Mutating a minibinder against a PadR family regulator

The target is a DNA-binding PadR family transcriptional regulator from Acidobacteriota.

Target sequence: MSDEVKLSHTAAMILQAVNIGYLYGFSVMELTGLPSGTVYPALRRLERDGLIRSQWEKQSLADEELRPPRKYYKLTRTGERAIVVVLKRYPLLAKLTPASEESLSKELPA

Starting minibinder: EEFSEEEKKEIKRIADAAVDYAFESLGVSDDYSPEQKKKIKEKAKSFFEWFLLRKANATGLQIEKLIEWAEKNFYDRSFLRALFDYLFNKLDD

Predicted structure:
Amino acid sequence: MSDEVKLSHTAAMILQAVNIGYLYGFSVMELTGLPSGTVYPALRRLERDGLIRSQWEKQSLADEELRPPRKYYKLTRTGERAIVVVLKRYPLLAKLTPASEESLSKELPA
Amino acid sequence: EEFSEEEKKEIKRIADAAVDYAFESLGVSDDYSPEQKKKIKEKAKSFFEWFLLRKANATGLQIEKLIEWAEKNFYDRSFLRALFDYLFNKLDD
Repeated sequence: MSDEVKLSHTAAMILQAVNIGYLYGFSVMELTGLPSGTVYPALRRLERDGLIRSQWEKQSLADEELRPPRKYYKLTRTGERAIVVVLKRYPLLAKLTPASEESLSKELPA
Repeated sequence: EEFSEEEKKEIKRIADAAVDYAFESLGVSDDYSPEQKKKIKEKAKSFFEWFLLRKANATGLQIEKLIEWAEKNFYDRSFLRALFDYLFNKLDD
């Protein structure tokens, strides 16, 4: 009866941020209000646990934007199943601001 | 092919200033202990130097143009966020 995937509220919030399109560490920080010292280790743990997968931006894209490449994240199929459990346990996470981050992820207000 | 010692010194100065500015402007200083901050600053300085040298080699810019470009971009929050995102992801790799 207990959730098969046990995530803290913090980890669940970060997983949901990725689920709704906040694919970069700083974007997750801005959505959740969590500091970098919380967000980046949590992203690493979620990837280690198989709930998300990371990929670096193509170097050609980063060069076009005149900046270093960023690491972005996507849910795995295990992460997609975990989101269902997360939203049952923490229903208010469904109310995080939905947005497509992919096309607008270059800059967010600090 | 290689920058002179004088040019390397100037690149190092710019990297040092950019790291200090980025810590304040991005609000990351409140996330870490003093020991963590020192380590992050050392890595960031080396990374900023590396990035500037790589940019110069890729574009063929002379050092004066590289300095001008760096001073313009090191006040750009999007650019600084990308630099620190890269650094934060590399610290534990």

Every structure and binding effect described here was predicted by computation, not measured.

The first trial, S78F, left predicted affinity about level. Ser78, on the binder's fourth helix, had no steady contact, while phenylalanine reached the target's Lys106. That extra packing apparently counted for little, and the starting design remained the running best.

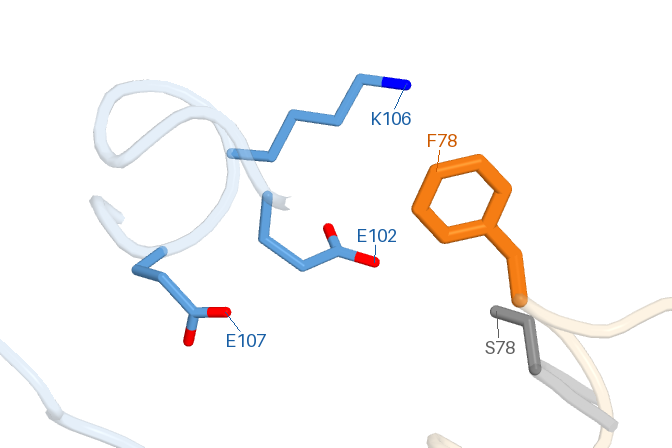
S78F near target Glu102, Lys106 and Glu107, with the old side chain gray, the new one orange and target residues blue. The close-ups each come from a single predicted structure, whose polar contacts are dashed; the text follows the consensus of the predictions, so the two can differ.

Next door, F79A gave a predicted loss and was dropped. The binder's Phe79 had rested against the target's Leu66, Arg67 and Pro68, and the alanine variant could not be placed reliably. This target loop probably needs a broad nonpolar surface, which a methyl group cannot supply.

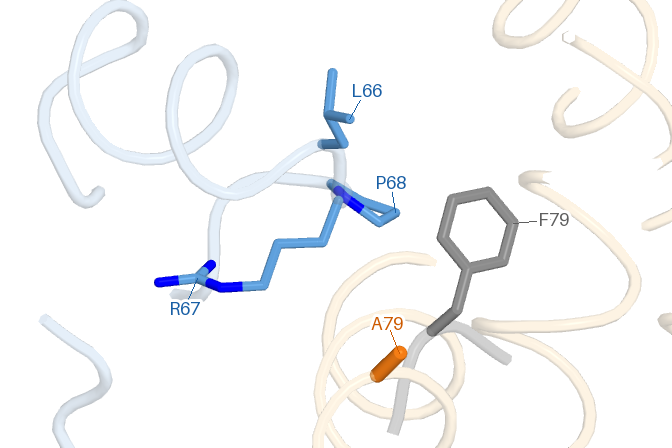
F79A beside target Leu66, Arg67 and Pro68.

A82E with L83M scored about the same as the running best and was not kept. Ala82 had packed against target Arg67 and Arg70; glutamate leaned on Arg67 and Pro68 and formed a salt bridge with Arg70. Methionine preserved Leu83's contact with target Pro68. Elsewhere, binder Asp85 reached target Tyr24 while binder Phe84 left target Phe26, so gains and losses may have cancelled.

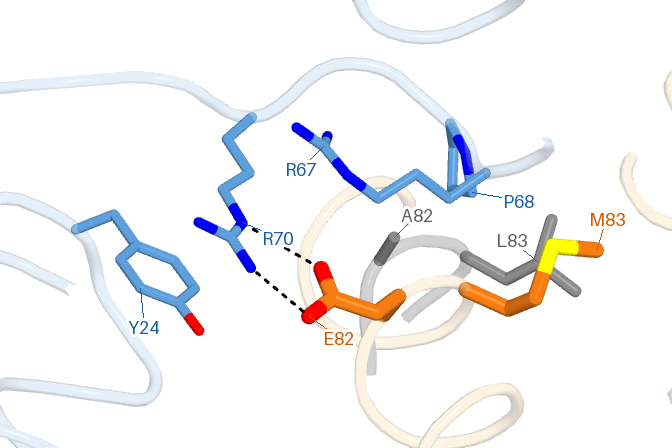
A82E and L83M with target Tyr24, Arg67, Pro68 and Arg70.

N89Y brought a large predicted loss. Asn89, further along the fourth helix, had nestled among the target's Tyr40, Trp56 and Lys71 and hydrogen-bonded to its Tyr73. Tyrosine may have disturbed that arrangement, but the modelled complex was too uncertain to show how. Asparagine stayed.

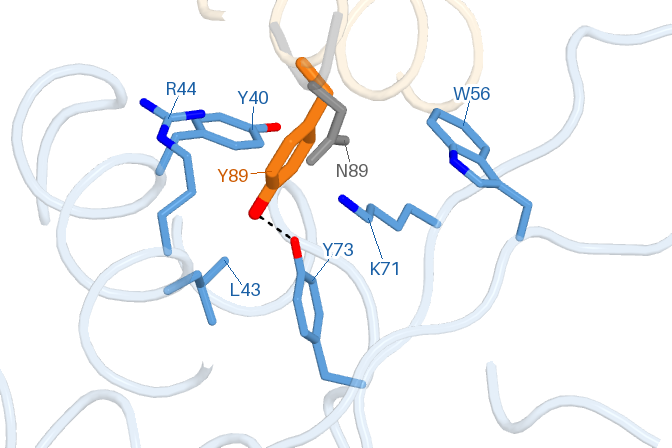
N89Y among target Tyr40, Leu43, Arg44, Trp56, Lys71 and Tyr73.

Pairing D31S with F47Y made no appreciable difference to predicted affinity. In a binder loop, Asp31 had touched target Pro35, whereas serine only grazed Gly37. On the second helix, tyrosine gave up Phe47's contact with target Pro68. Neither original contact seemed essential, and the pair was set aside.

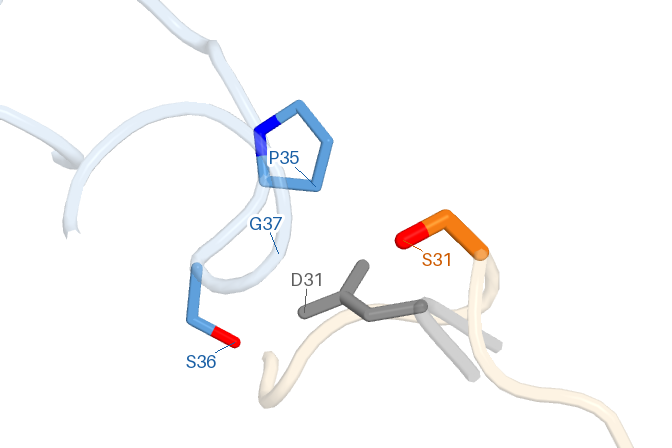
D31S near target Pro35, Ser36 and Gly37.

With F84E, predicted affinity fell sharply, and the mutation was discarded. The binder's Phe84 had packed against the target's Phe26, and glutamate left no dependable binding position. Putting a charge against an aromatic face probably sacrificed hydrophobic packing and added the cost of shedding water.

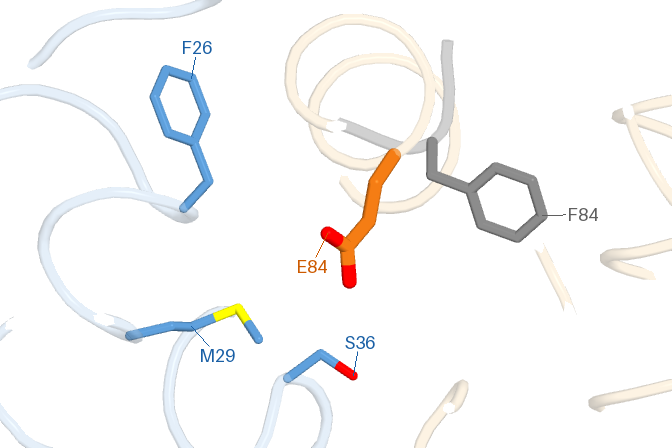
F84E facing target Phe26, Met29 and Ser36.

F88M produced a predicted gain and became the running best. Phe88 had packed on target Phe26, Ser36 and Tyr40, with a backbone hydrogen bond to Arg44; methionine kept only Tyr40. However, binder Phe84 now reached target Ser36 and Tyr40, and binder Trp50 met target Gln59, though binder Asp31 left target Pro35. A slimmer, flexible side chain may have let its neighbors settle more snugly.

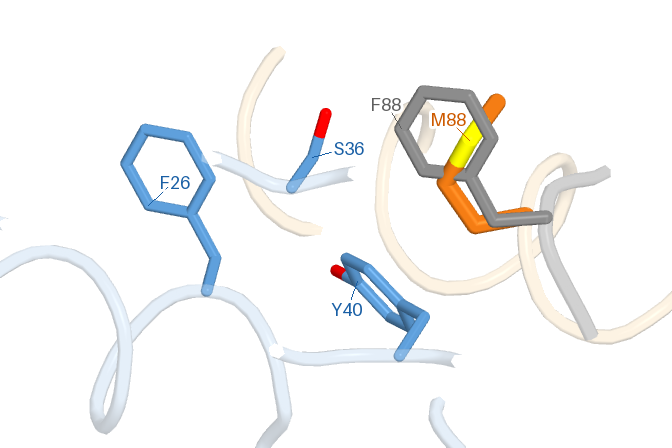
F88M with target Phe26, Ser36 and Tyr40.

The combination of L26N, K55S and D85E scored far below the running best and yielded no trustworthy complex. On the first helix, Leu26 had packed on target Phe26, while on the second, Lys55 had only brushed target Leu66. Asp85 had hydrogen-bonded to the target's Phe26 backbone and Tyr40 and paired with its Arg70. Losing nonpolar cover or lengthening that acid could each have hurt, and none of the mutations was retained.

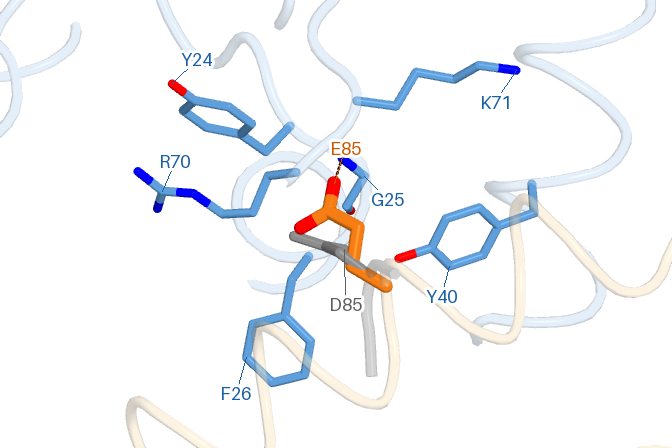
D85E among target Tyr24, Gly25, Phe26, Tyr40, Arg70 and Lys71.

Predicted affinity held steady with Y32T, which was not adopted. Threonine lost the hydrogen bond from the binder's loop residue Tyr32 to target Ser36. Binder Ser29 picked up target Pro35, and binder Phe51 left target Arg67. The hydrogen bond appeared dispensable.

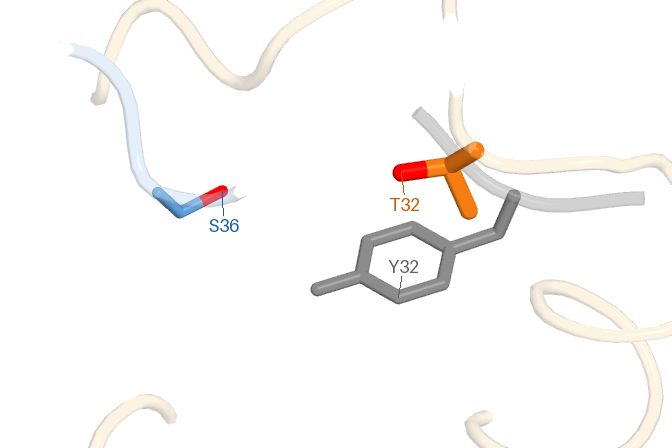
Y32T beside target Ser36.

R77P, R81E and N89D together caused a large predicted loss and were dropped. Position 77 had no steady contact before or after, though proline can strain a helix. Arg81's salt bridge to target Glu30 became a like-charge encounter, even as the new glutamate paired with target Arg70. Asp89 traded asparagine's hydrogen bond to target Tyr73 for a salt bridge to Lys71. Binder Phe84 also left target Phe26. The new charge pairs did not rescue the design, but no single culprit could be identified.

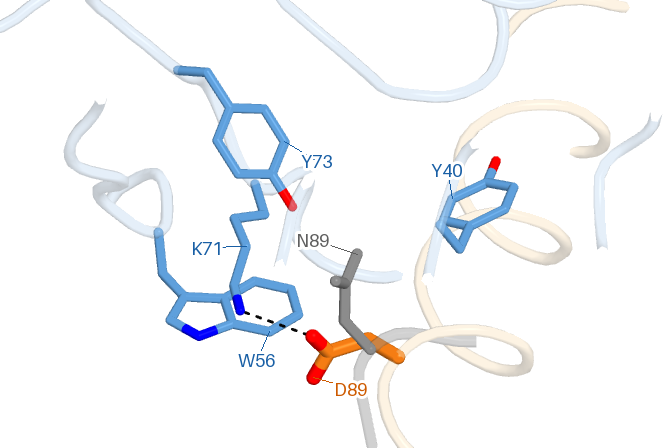
N89D with target Tyr40, Trp56, Lys71 and Tyr73.

W50R, W69L and D92Y scored above the running best, and all were carried forward. Arg50 and Leu69 gave up the tryptophans' contacts with target Gln59 and Leu66, respectively. At the end of the fourth helix, Asp92 had formed a salt bridge with target Arg44. Tyrosine instead spread across the target's Ser36, Gly37, Tyr40 and Pro41, with a backbone hydrogen bond to Arg44. A ring suits such a shallow surface and plausibly helped, but binder Lys55, Asn73 and Phe79 also gained contacts with target Leu66, so the credit belonged to the set.

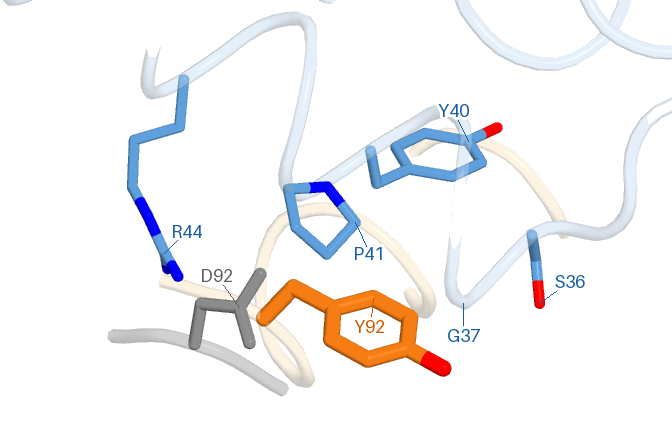
D92Y against target Ser36, Gly37, Tyr40, Pro41 and Arg44, with the old binder overlaid on the new pose.

R81Y was roughly neutral for predicted affinity and was not kept. Tyrosine maintained Arg81's packing on target Phe26 but surrendered its salt bridges to Glu30 and Glu102, while binder Ala82 gained target Pro68. Positive charge seemed optional here.

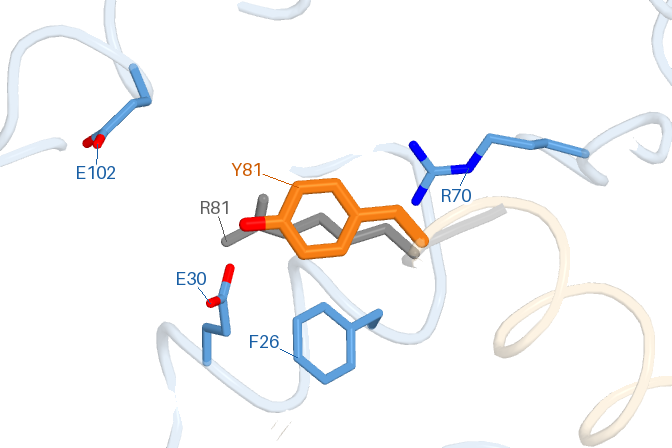
R81Y with target Phe26, Glu30, Arg70 and Glu102.

N89W scored level with the running best, so asparagine remained. Tryptophan replaced the hydrogen bond to target Tyr73 with packing, kept Trp56 and Lys71, and exchanged Tyr40 for Arg44. Binder Arg77 and Tyr92 also gained polar contacts with target Glu30 and Ser36, respectively. Bulk alone therefore seemed a poor explanation for the earlier N89Y result, although the surrounding binder had changed since then.

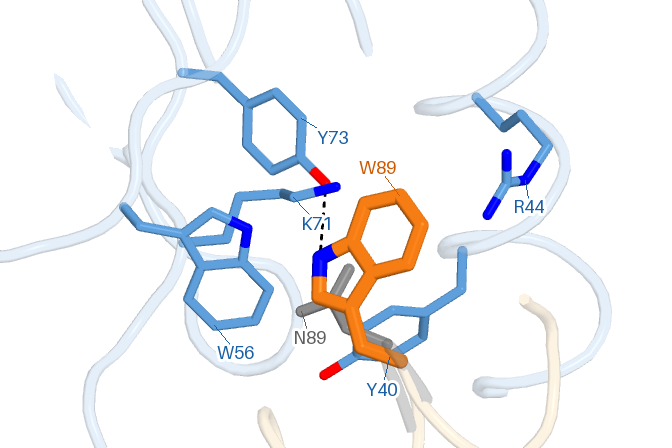
N89W among target Tyr40, Arg44, Trp56, Lys71 and Tyr73.

Predicted affinity fell steeply when R81F was combined with Y92D, and neither was kept. Phe81 still packed on target Phe26, without arginine's salt bridges. Asp92 regained its salt bridge to target Arg44 but abandoned the surface from Ser36 to Pro41. Since an aromatic residue at binder position 81 had been tolerated, removing Tyr92 was the likelier cause, though it was not tested alone.

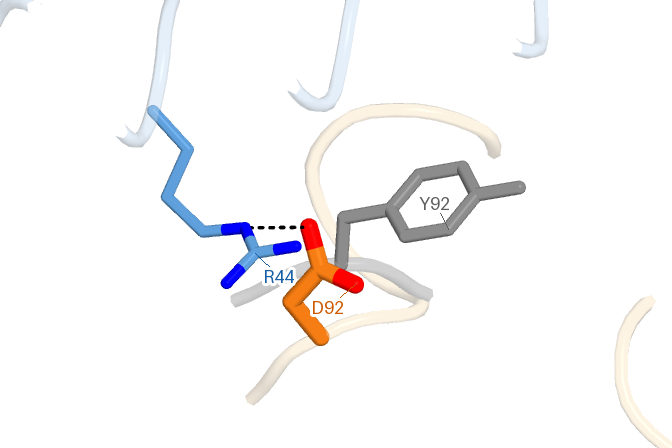
Y92D beside target Arg44, with the old binder overlaid on the new pose.

F79N plus D85Y led to a large predicted loss, with no reliable placement on the target, and both were discarded. Asparagine removed the ring that had covered target Leu66, Arg67 and Pro68. Tyrosine replaced the compact acid linking the target's Phe26 backbone, Tyr40 and Arg70. The first change echoed F79A, so the loss could not be pinned on Asp85 alone.

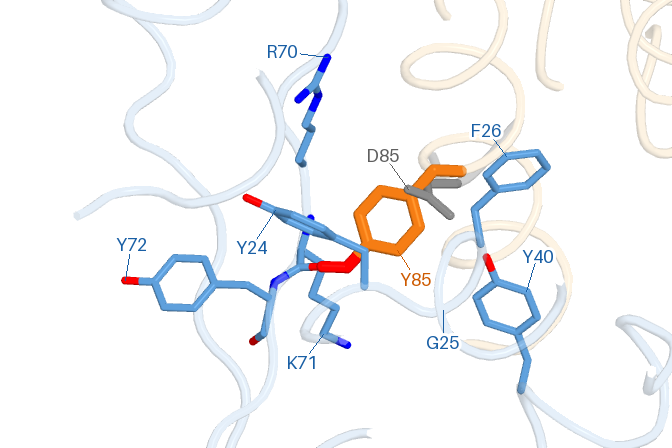
D85Y among target Tyr24, Gly25, Phe26, Tyr40, Arg70, Lys71 and Tyr72.

L26W, R54Y and D85E scored far below the running best and went no further. Trp26 packed on target Phe26, as leucine had. On the second helix, Tyr54 lost arginine's salt bridge to target Asp63 and scarcely reached Gln59. Glu85 kept the hydrogen bond to the target's Phe26 backbone and packed on Tyr24 and Arg70, but lost the Tyr40 hydrogen bond and Arg70 salt bridge. This suggested that the acid's length mattered, though the other mutations may have contributed.

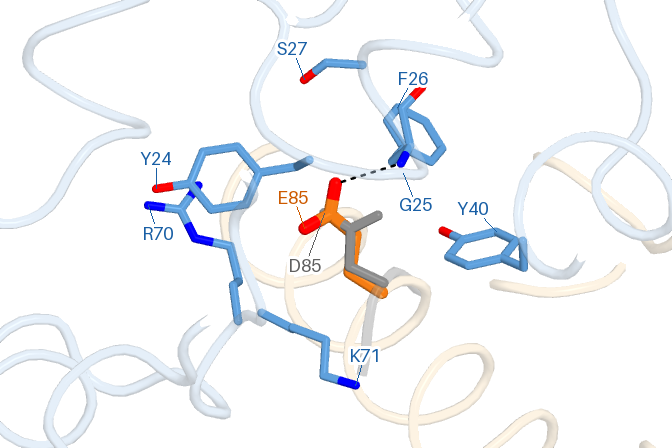
D85E with target Tyr24, Gly25, Phe26, Ser27, Tyr40, Arg70 and Lys71.

F51M with K55A delivered a predicted gain and became the running best. On the second helix, Phe51 had packed on target Leu66, and methionine reached Arg67 too. Ala55 lost lysine's hydrogen bond to the target's Asp63 backbone and made only glancing contact with Leu66. Binder Asn73 gained a hydrogen bond to the target's Glu65 backbone, while binder Phe79 left Leu66. Together, the smaller side chains may have accommodated the target loop better.

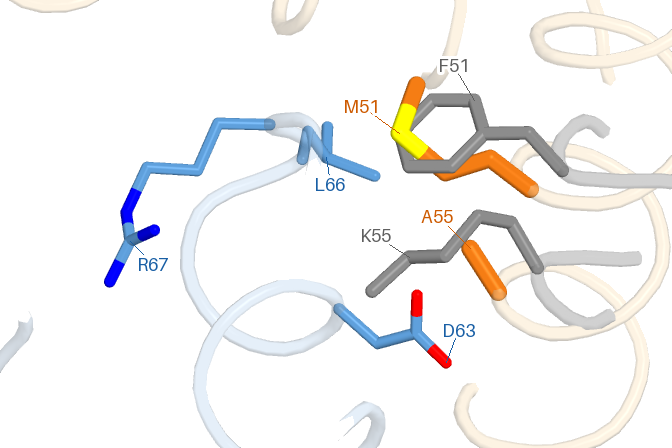
F51M and K55A beside target Asp63, Leu66 and Arg67.

I67K resulted in a large predicted loss and was not kept. Neither isoleucine nor lysine at this third-helix position touched the target steadily, so direct contacts did not explain it. Binder Tyr32 and Asn73 lost hydrogen bonds to target Ser36 and the Leu66 backbone, respectively, perhaps because the new charge unsettled the binder's own packing.

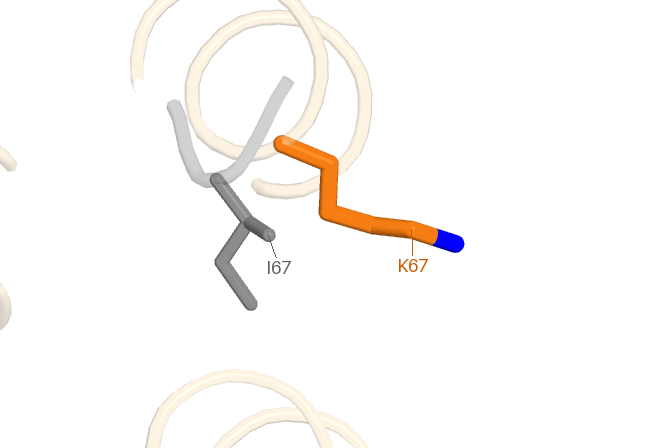
I67K, with the old binder overlaid on the new pose and no target residue close enough to draw.

The best design overall carried W50R, F51M, K55A, W69L, F88M and D92Y. It scored far above the starting design, and its interface was predicted with confidence.

Final sequence: EEFSEEEKKEIKRIADAAVDYAFESLGVSDDYSPEQKKKIKEKAKSFFERMLLRAANATGLQIEKLIELAEKNFYDRSFLRALFDYLMNKLYD

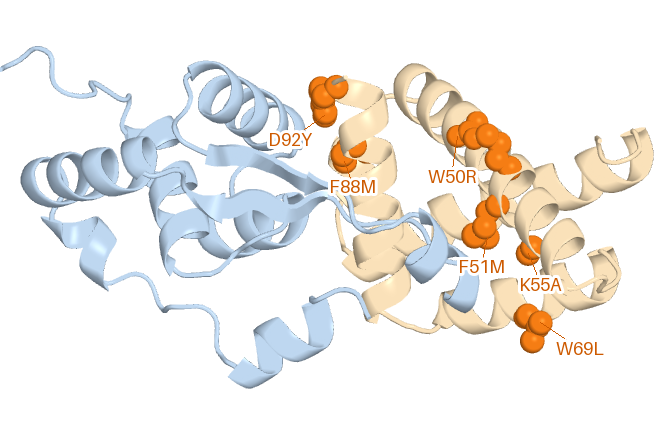
The final complex, with the target pale blue, the binder pale orange and side chains that differ from the start as orange spheres.

The predictions favored an interface carried by the binder's fourth helix, with large nonpolar side chains at Phe79, against target Arg67 and Pro68, and at Phe84, against target Phe26. They preferred methionine to phenylalanine at binder position 88, beside target Tyr40. In combinations of mutations, they also favored Tyr92 over the target's Ser36 to Pro41 surface, Met51 and Ala55 by its Leu66 loop, and a short acid, Asp85, linking its Phe26 backbone, Tyr40 and Arg70. Binder position 89 accepted asparagine or tryptophan, while positions 31, 32, 47, 78 and 81 to 83 tolerated some change.

The predictions argued against shrinking binder Phe79, charging Phe84 or Ile67, and placing tyrosine at 89. Every design that replaced Asp85 also scored poorly, though always alongside other mutations. Overall, they favored well-fitted nonpolar packing around that aspartate, and extra salt bridges were no dependable route to higher predicted affinity.